# Sequence changes in a minibinder for an XRE family regulator

The target was a putative XRE family transcriptional regulator from Actinomycetes, or possibly one domain of it.

Target sequence: MAPPGIGRLIRLARQRRGLSQYQVADALASCSGNHCVDRNRVARWERGGRVPDPYWRHWLGLVLELPRGRLDQAARISYAQRDYYGRIRR

Starting minibinder: KKKKKKLKKKLKKALKKFRKAVKRKSSSRDVVLAFVKLSRLARALKNAEGKSEFGKEFDRLMKEAPKMSPEEVRKAFLELIEKFLKQ

The two are predicted to dock like this:
């Protein structure tokens, strides 16, 4: 029913392009010049452990060829899911 | 200097490779990886040049990039590289 969160969107886009999580992390770091991203961070984004902020959503859009609006909408869905979970389970 | 000249040469090669990958309809993976190499070399050259017109334009593009589509960013980036390489 609900559209997928940003982690699933990233994973499907990466897999469709035949890229490893390491390759995405390297691409993000190389394109941005910001090396505070590694494979573990990409994996964490994909499984919903964290939501990439607006800065990383930009670079993810460039690397994965996703419109920024799709990433932002998916992030809103993920934040809503985390808020609900956080309220129930404190 | 020699370091900058080498980087320019590598950048020119990487640009050619990227354009060829797009033209041949290479896999999305190959296109992405070629663009990553271009980006790495362009940033290295910006850093080696210090305060330069190329560097200023590069930084301006990165600031504006969040407001642009991925295709627009890529196109602007390639145009910047081509402009610089013609100098």
């Amino acid at each position: 029913m609900a559209p997928p969160g940003i982690g699933r969107l990233i994973r499907l886009a990466r897999q469709r392009r035949g890229l490893s999580q390491y390759q995405v992390a390297d691409a993000l770091a190389s394109c941005s010049g910001n090396h505070c991203v590694d494979r573990n961070r990409v994996a964490r984004w994909e499984r919903g452990g964290r939501v990439p902020d607006p800065y990383w959503r930009h670079w993810l859009g460039l690397v994965l060829e996703l419109p920024r609006g799709r990433l932002d909408q998916a992030a809103r869905i993920s934040y809503a899911q985390r808020d609900y979970y956080g309220r129930i389970r404190r | 200097k020699k370091k900058k000249k080498k980087l320019k040469k590598k950048l020119k090669k990487a640009l050619k490779k990227f354009r060829k990958a797009v033209k041949r309809k290479s896999s999305s993976r190959d296109v992405v990886l070629a663009f990553v190499k271009l980006s790495r070399l362009a940033r290295a050259l910006k850093n080696a040049e210090g305060k330069s017109e190329f560097g200023k334009e590069f930084d301006r593009l990165m600031k504006e990039a969040p407001k642009m589509s991925p295709e627009e960013v890529r196109k602007a980036f390639l145009e910047l590289i081509e402009k610089f390489l013609k100098q």

All structures and outcomes here are computed predictions, plausible but untested by experiment.

## Step 1: R43M

Arg43, on the binder's second helix, hydrogen-bonded to the backbone of the target's Cys31 and Ser32 and lay against Gly33. With R43M, the modelled interface deteriorated, and the binder could not be placed reliably. Methionine's side chain cannot donate those bonds, which probably explains the loss. The starting design remained the baseline.

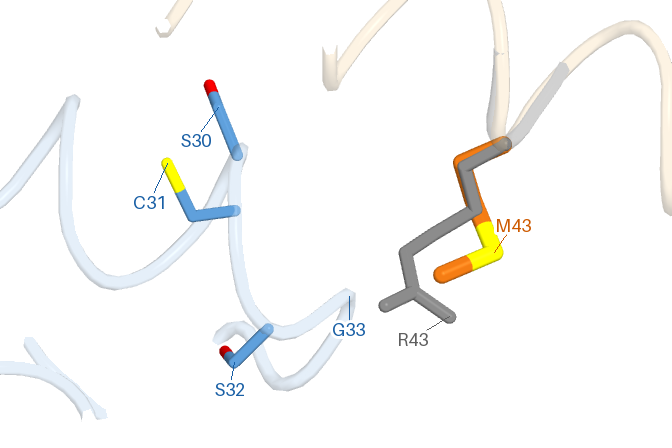
R43M overlaid on the earlier pose, with the old side chain in gray, the new one in orange and target residues Ser30 to Gly33 in blue. The close-ups each come from a single predicted structure, whose polar contacts are dashed; the text counts only contacts that most of the models share.

## Step 2: R29K and V32I

On the same helix, Arg29 rested on the target's Gly18 and Leu19, while Val32 only grazed Leu19, Val63 and Glu65. R29K with V32I improved the modelled interface, and both were kept. Lys29 still touched Leu19, and Ile32 settled against the target's Arg17, Leu19, Val63 and Glu65. Isoleucine's extra carbon may have filled a gap, though neither change was tried alone.

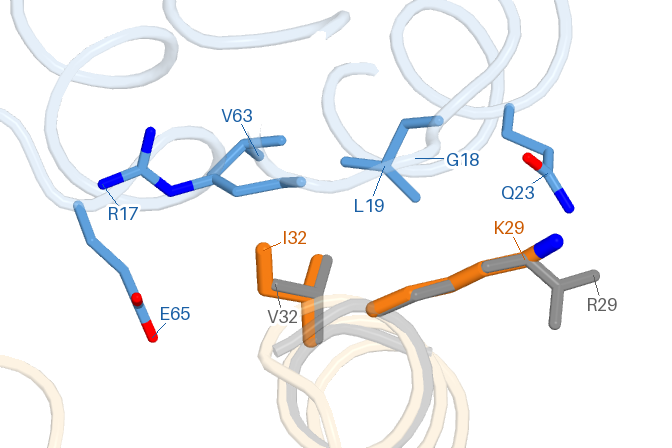
R29K and V32I beside the target's Arg17, Gly18, Leu19, Val63 and Glu65.

## Step 3: S39M

S39M replaced a small polar residue on helix 2 that touched the target's Cys31. The modelled interface improved greatly, making this the baseline. Met39 also met Cys31, and its long, nonpolar side chain probably covered the cysteine better. Elsewhere, the binder's Arg43 gained a hydrogen bond to the target's Ser30 backbone, and its Met62 reached the target's Ser32.

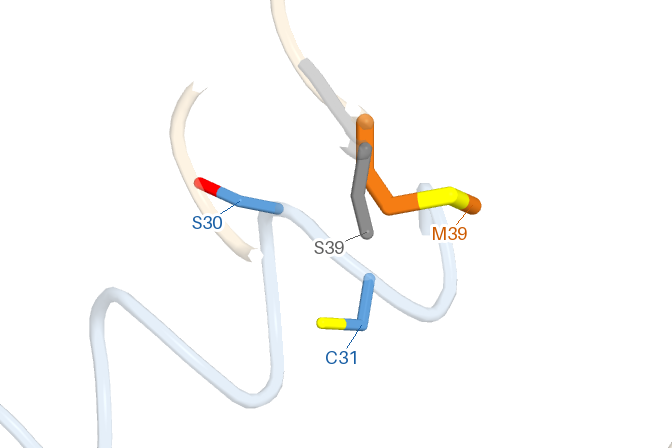
S39M next to the target's Ser30 and Cys31.

## Step 4: K29L

In this baseline, the binder's Lys29 touched the target's Leu19 and hydrogen-bonded to the Gly18 backbone. After K29L, the modelled interface deteriorated, so lysine stayed. Leucine preserved the Leu19 contact but could not form the bond, suggesting that a polar tip suited this target loop.

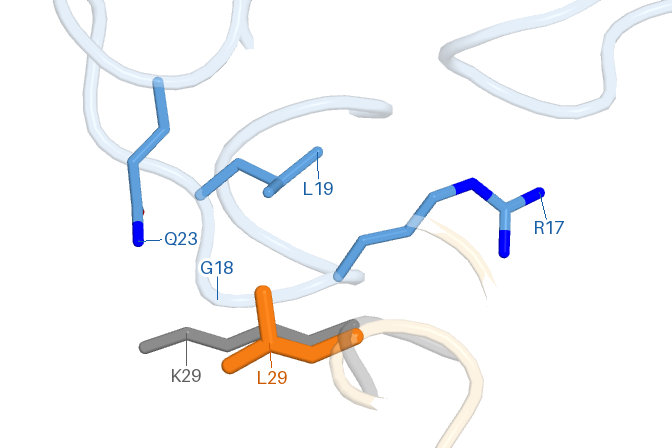
K29L near the target's Arg17, Gly18, Leu19 and Gln23.

## Step 5: P70N and R74K

On helix 4, Pro70 sat against the target's Gly61 and Leu62, and Arg74 hydrogen-bonded to the Leu62 backbone. The modelled interface improved with P70N and R74K, and both joined the baseline.

Asn70 hydrogen-bonded to the target backbone at Gly61, Leu62 and Leu66, while Lys74 touched Leu62 and formed a salt bridge with Glu65. Unlike proline, asparagine can satisfy backbone groups exposed where a helix ends. Together, the new contacts apparently outweighed the loss of the binder's Lys29 bond to Gly18.

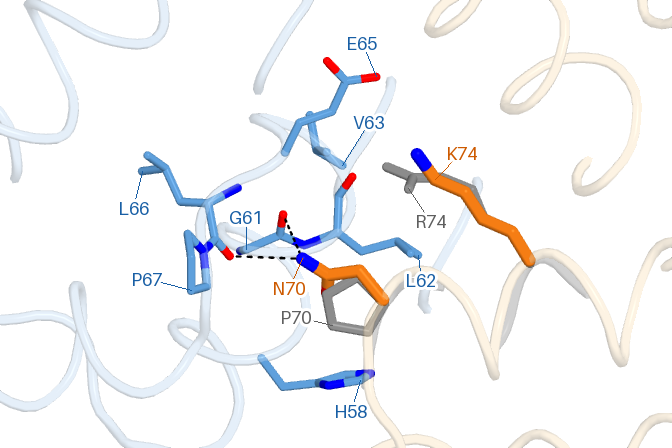
P70N and R74K facing the target's Gly61, Leu62, Glu65 and Leu66.

## Step 6: E64A and P66F

E64A and P66F altered helix 3, where Glu64 had no lasting target contact and Pro66 brushed the target's His58 and Arg68. The modelled interface was essentially unchanged, and the baseline stood. Ala64 made no steady contact either, but Phe66 lay against the target's Tyr55, His58 and Trp59. The contacts do not explain why this aromatic packing brought no gain.

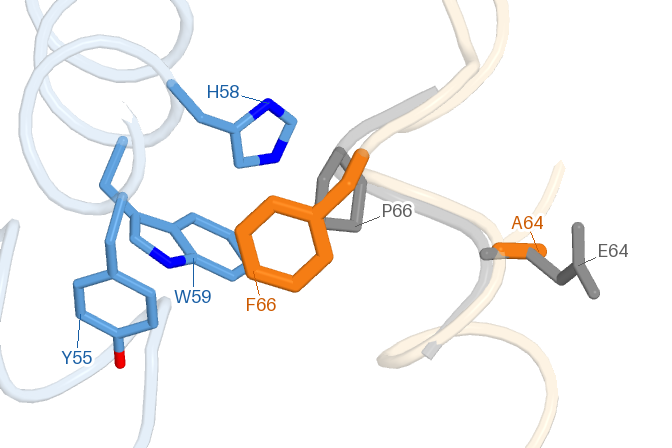
P66F and E64A with the target's Tyr55, His58 and Trp59.

## Step 7: I32K, V36E, R40H and N70T

The binder's Ile32 touched the target's Arg17, Leu19 and Glu65, and Val36 touched Ala27. Its Arg40 bonded with the target's Asp26 and Ser30, and Asn70 with the backbone around Leu62. Under I32K, V36E, R40H and N70T, the modelled interface deteriorated sharply, and all were dropped. No dependable binding position emerged. Placing charges at nonpolar contacts may have contributed, but the changes cannot be separated.

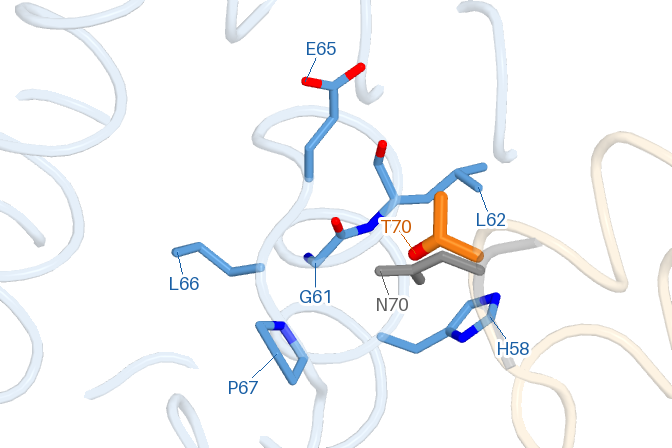
N70T overlaid on the earlier pose, near the target's Gly61, Leu62 and Leu66.

## Step 8: R43D

R43D reversed the charge of the binder's Arg43, which bonded to the target's Ser30 and Cys31 backbone and touched Gly33. The modelled interface deteriorated severely, so arginine remained. Asp43 scarcely reached Gly33. Like methionine, aspartate lacks a side-chain hydrogen-bond donor, a likely reason that both fell short.

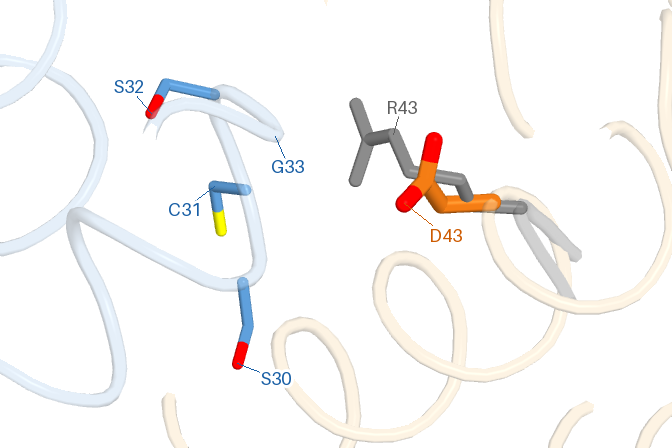
R43D beside target residues Ser30 to Gly33.

## Step 9: F35A and V73Q

Phe35 on helix 2 leaned on the target's Cys31, and Val73 on helix 4 met its Leu62. F35A with V73Q made the modelled interface deteriorate greatly, and neither was kept. Ala35 lost steady contact, while Gln73 still touched Leu62 and the binder's Asn70 lost its bond to that residue. Less nonpolar packing at either site could be responsible.

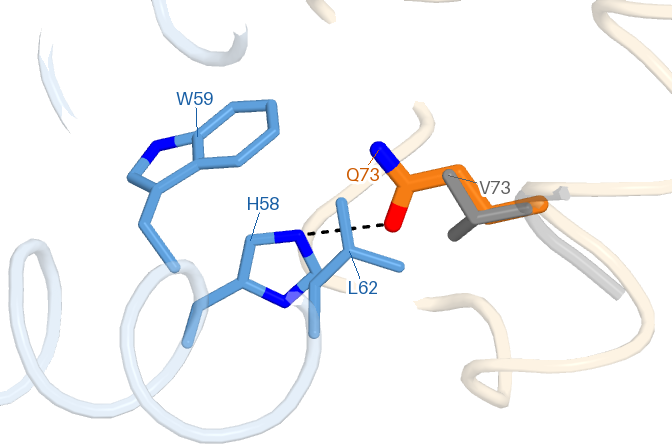
V73Q with the target's His58, Trp59 and Leu62.

## Step 10: M62R and P66F

On helix 3, Met62 lay against the target's Ser32 and Trp59, and Pro66 skimmed His58 and Arg68. The modelled interface deteriorated badly with M62R and P66F, leaving the baseline in place.

Arg62 bonded to the target's Ser32 backbone but left Trp59. Phe66 met Tyr55 and His58, and its backbone bonded to the target's Arg68. The binder's Arg43 also lost its bonds to the target backbone. Since P66F had been tolerated in step 6, M62R was the likelier cause.

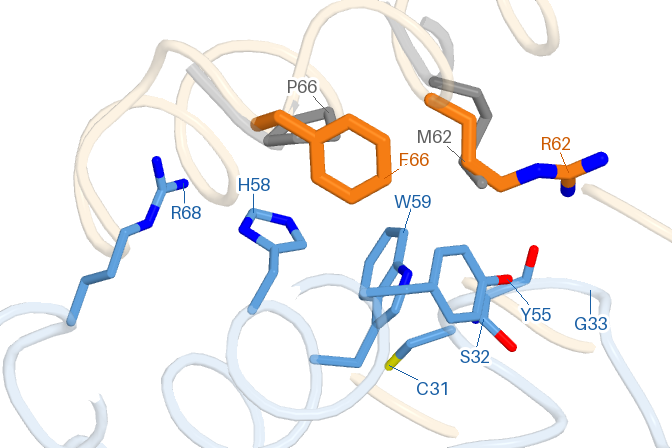
M62R and P66F near the target's Ser32, Tyr55, His58, Trp59 and Arg68.

## Step 11: M62R and L78A

Here M62R, at the contact with the target's Ser32 and Trp59, was paired with L78A, at a helix 4 position without steady target contact. Again the modelled interface deteriorated greatly, and both were discarded. This time Arg62 retained Trp59, but the binder's Ile32 and Arg40 lost contacts. Both variants suggest that a charge at position 62 unsettled the interface, although losing Leu78 might also have affected the binder's fold.

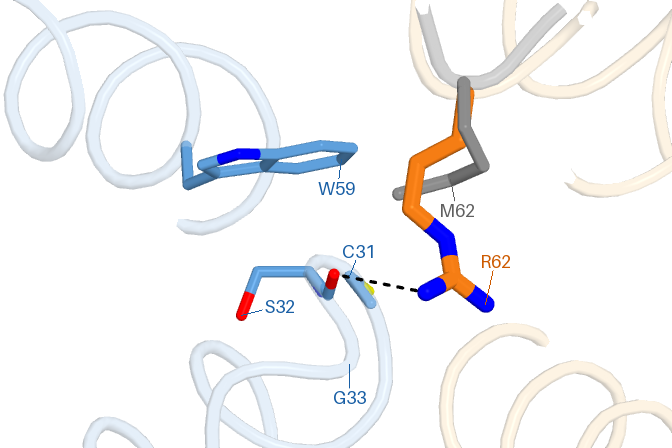
M62R among the target's Cys31, Ser32, Gly33 and Trp59.

## Step 12: S28N, I32K, N70L and K74R

The binder's Ser28 and Ile32 both touched the target's Arg17, its Asn70 held the backbone around Leu62, and its Lys74 paired with Glu65. With S28N, I32K, N70L and K74R, the modelled interface deteriorated steeply, and the baseline was retained. The binder's placement became uncertain. As in step 7, Ile32 had become lysine and Asn70 was gone, making both plausible causes.

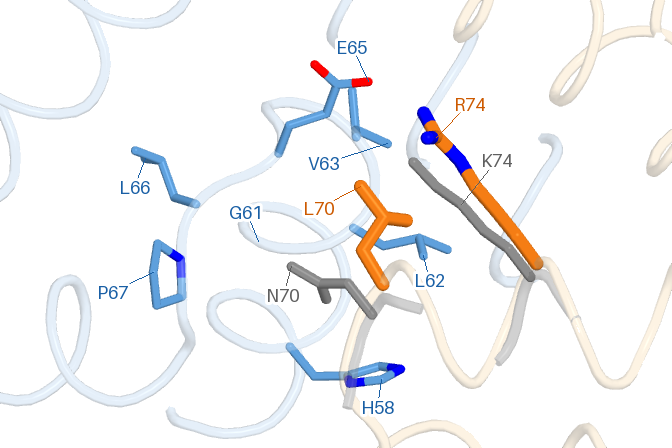
N70L and K74R overlaid on the earlier pose, by the target's Gly61, Leu62 and Glu65.

## Step 13: S28Y and L33M

On helix 2, Ser28 touched the target's Arg17 and Leu33 its Leu19. S28Y and L33M left the modelled interface about level and were not adopted. Tyr28 added contacts with the target's Val63 and Glu65 and bonds to the Leu62 and Val63 backbone. Losses may have offset these gains: Met33 hardly reached Leu19, and the binder's Lys74 lost its salt bridge.

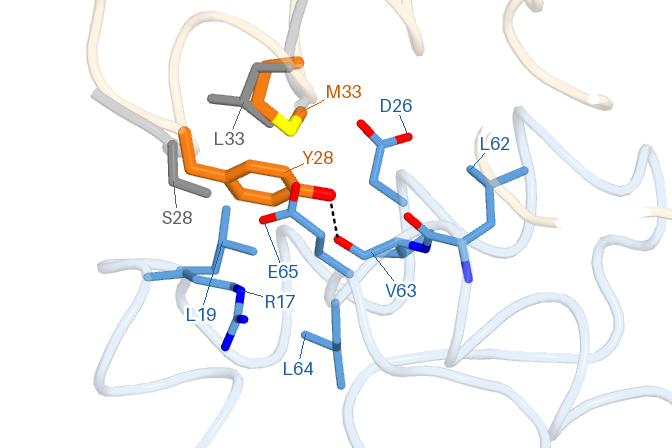
S28Y and L33M with the target's Arg17, Leu19, Leu62, Val63 and Glu65.

## Step 14: S28A, V36A, A65S and P66F

On helix 2, Ser28 and Val36 touched the target's Arg17 and Ala27 respectively, while Ala65 and Pro66 on helix 3 grazed its His58. S28A, V36A, A65S and P66F together improved the modelled interface and entered the baseline.

Both new alanines preserved the old contacts, though the binder's Arg40 lost its salt bridge to Asp26. Ser65 hydrogen-bonded to the target's His58, and Phe66 lay against Tyr55, His58 and Trp59. Ring packing and a neighboring hydrogen bond may have complemented each other, but no single change can be credited.

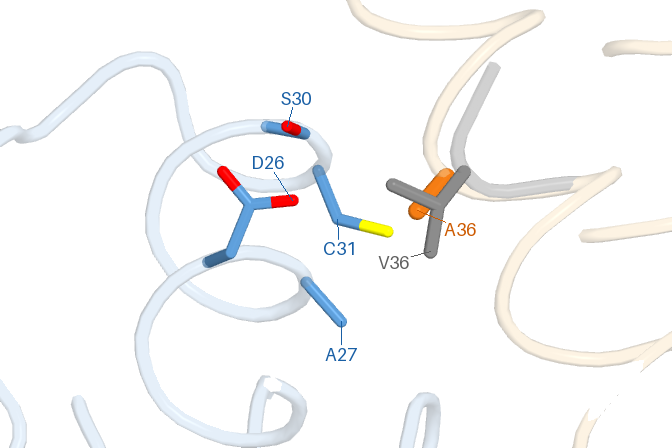
V36A opposite the target's Asp26, Ala27, Ser30 and Cys31.

## Step 15: K29Q, L33N, R43M and N70R

The binder's Lys29 and Leu33 both touched the target's Leu19, while its Arg43 and Asn70 bonded to the target backbone. K29Q, L33N, R43M and N70R caused the modelled interface to deteriorate drastically, and none was kept. No reliable arrangement emerged, as with R43M alone, and the other changes probably deepened the loss.

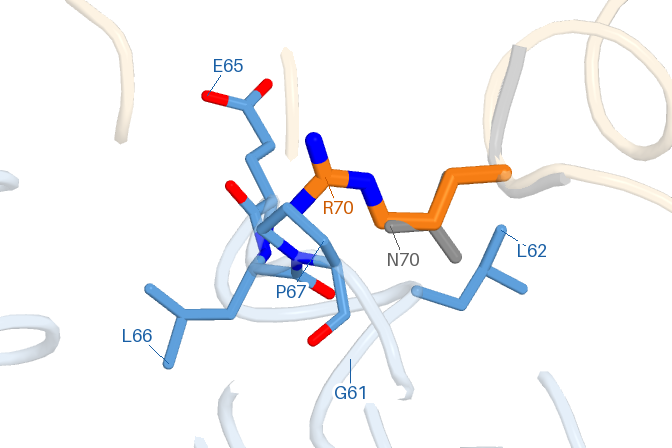
N70R overlaid on the earlier pose, near the target's Gly61, Leu62 and Leu66.

## Step 16: K10E and A28S

Lys10 on helix 1 had no persistent target contact, and Ala28 on helix 2 touched the target's Arg17. The modelled interface held steady under K10E and A28S, so the baseline stayed. Glu10 gained no lasting contact and Ser28 still touched Arg17, suggesting that S28A had contributed little in step 14.

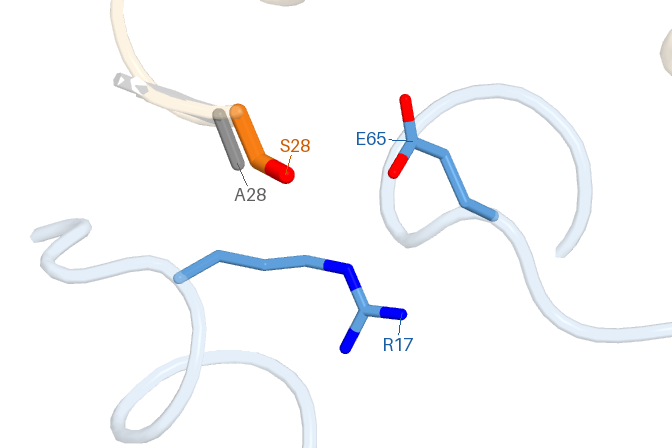
A28S beside the target's Arg17 and Glu65.

## The final design

The best design came from step 14, with a confidently modelled interface that had improved greatly over the start. It carried S28A, R29K, V32I, V36A, S39M, A65S, P66F, P70N and R74K.

Final sequence: KKKKKKLKKKLKKALKKFRKAVKRKSSAKDVILAFAKLMRLARALKNAEGKSEFGKEFDRLMKESFKMSNEEVKKAFLELIEKFLKQ

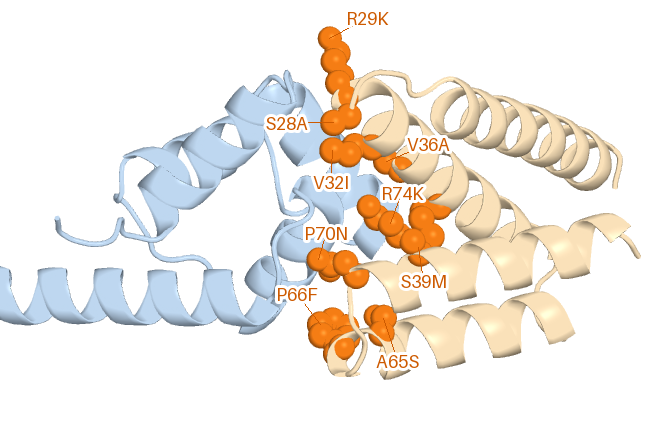
The final complex, with the target in pale blue, the binder in pale orange and side chains that differ from the start as orange spheres.

## What this target wants from a binder

The predictions favored nonpolar packing combined with hydrogen bonds to the target's backbone. Single changes gave the clearest evidence: methionine at binder position 39 against the target's Cys31, arginine at 43 reaching the nearby backbone, and lysine over leucine at 29.

Combined changes supported, less directly, the binder's nonpolar Ile32 on the target's Leu19, Phe35 on Cys31, Met62 on Trp59 and Val73 on Leu62. They also favored the binder's Asn70 for backbone bonds, its Lys74 opposite the target's Glu65, and its Ser65 and Phe66 at the aromatic patch around His58.

The predictions argued against replacing the binder's Arg43 and, more tentatively, against charges at positions 32 and 62 or removing Asn70. Extra contacts from a bulkier side chain did not guarantee better predicted binding.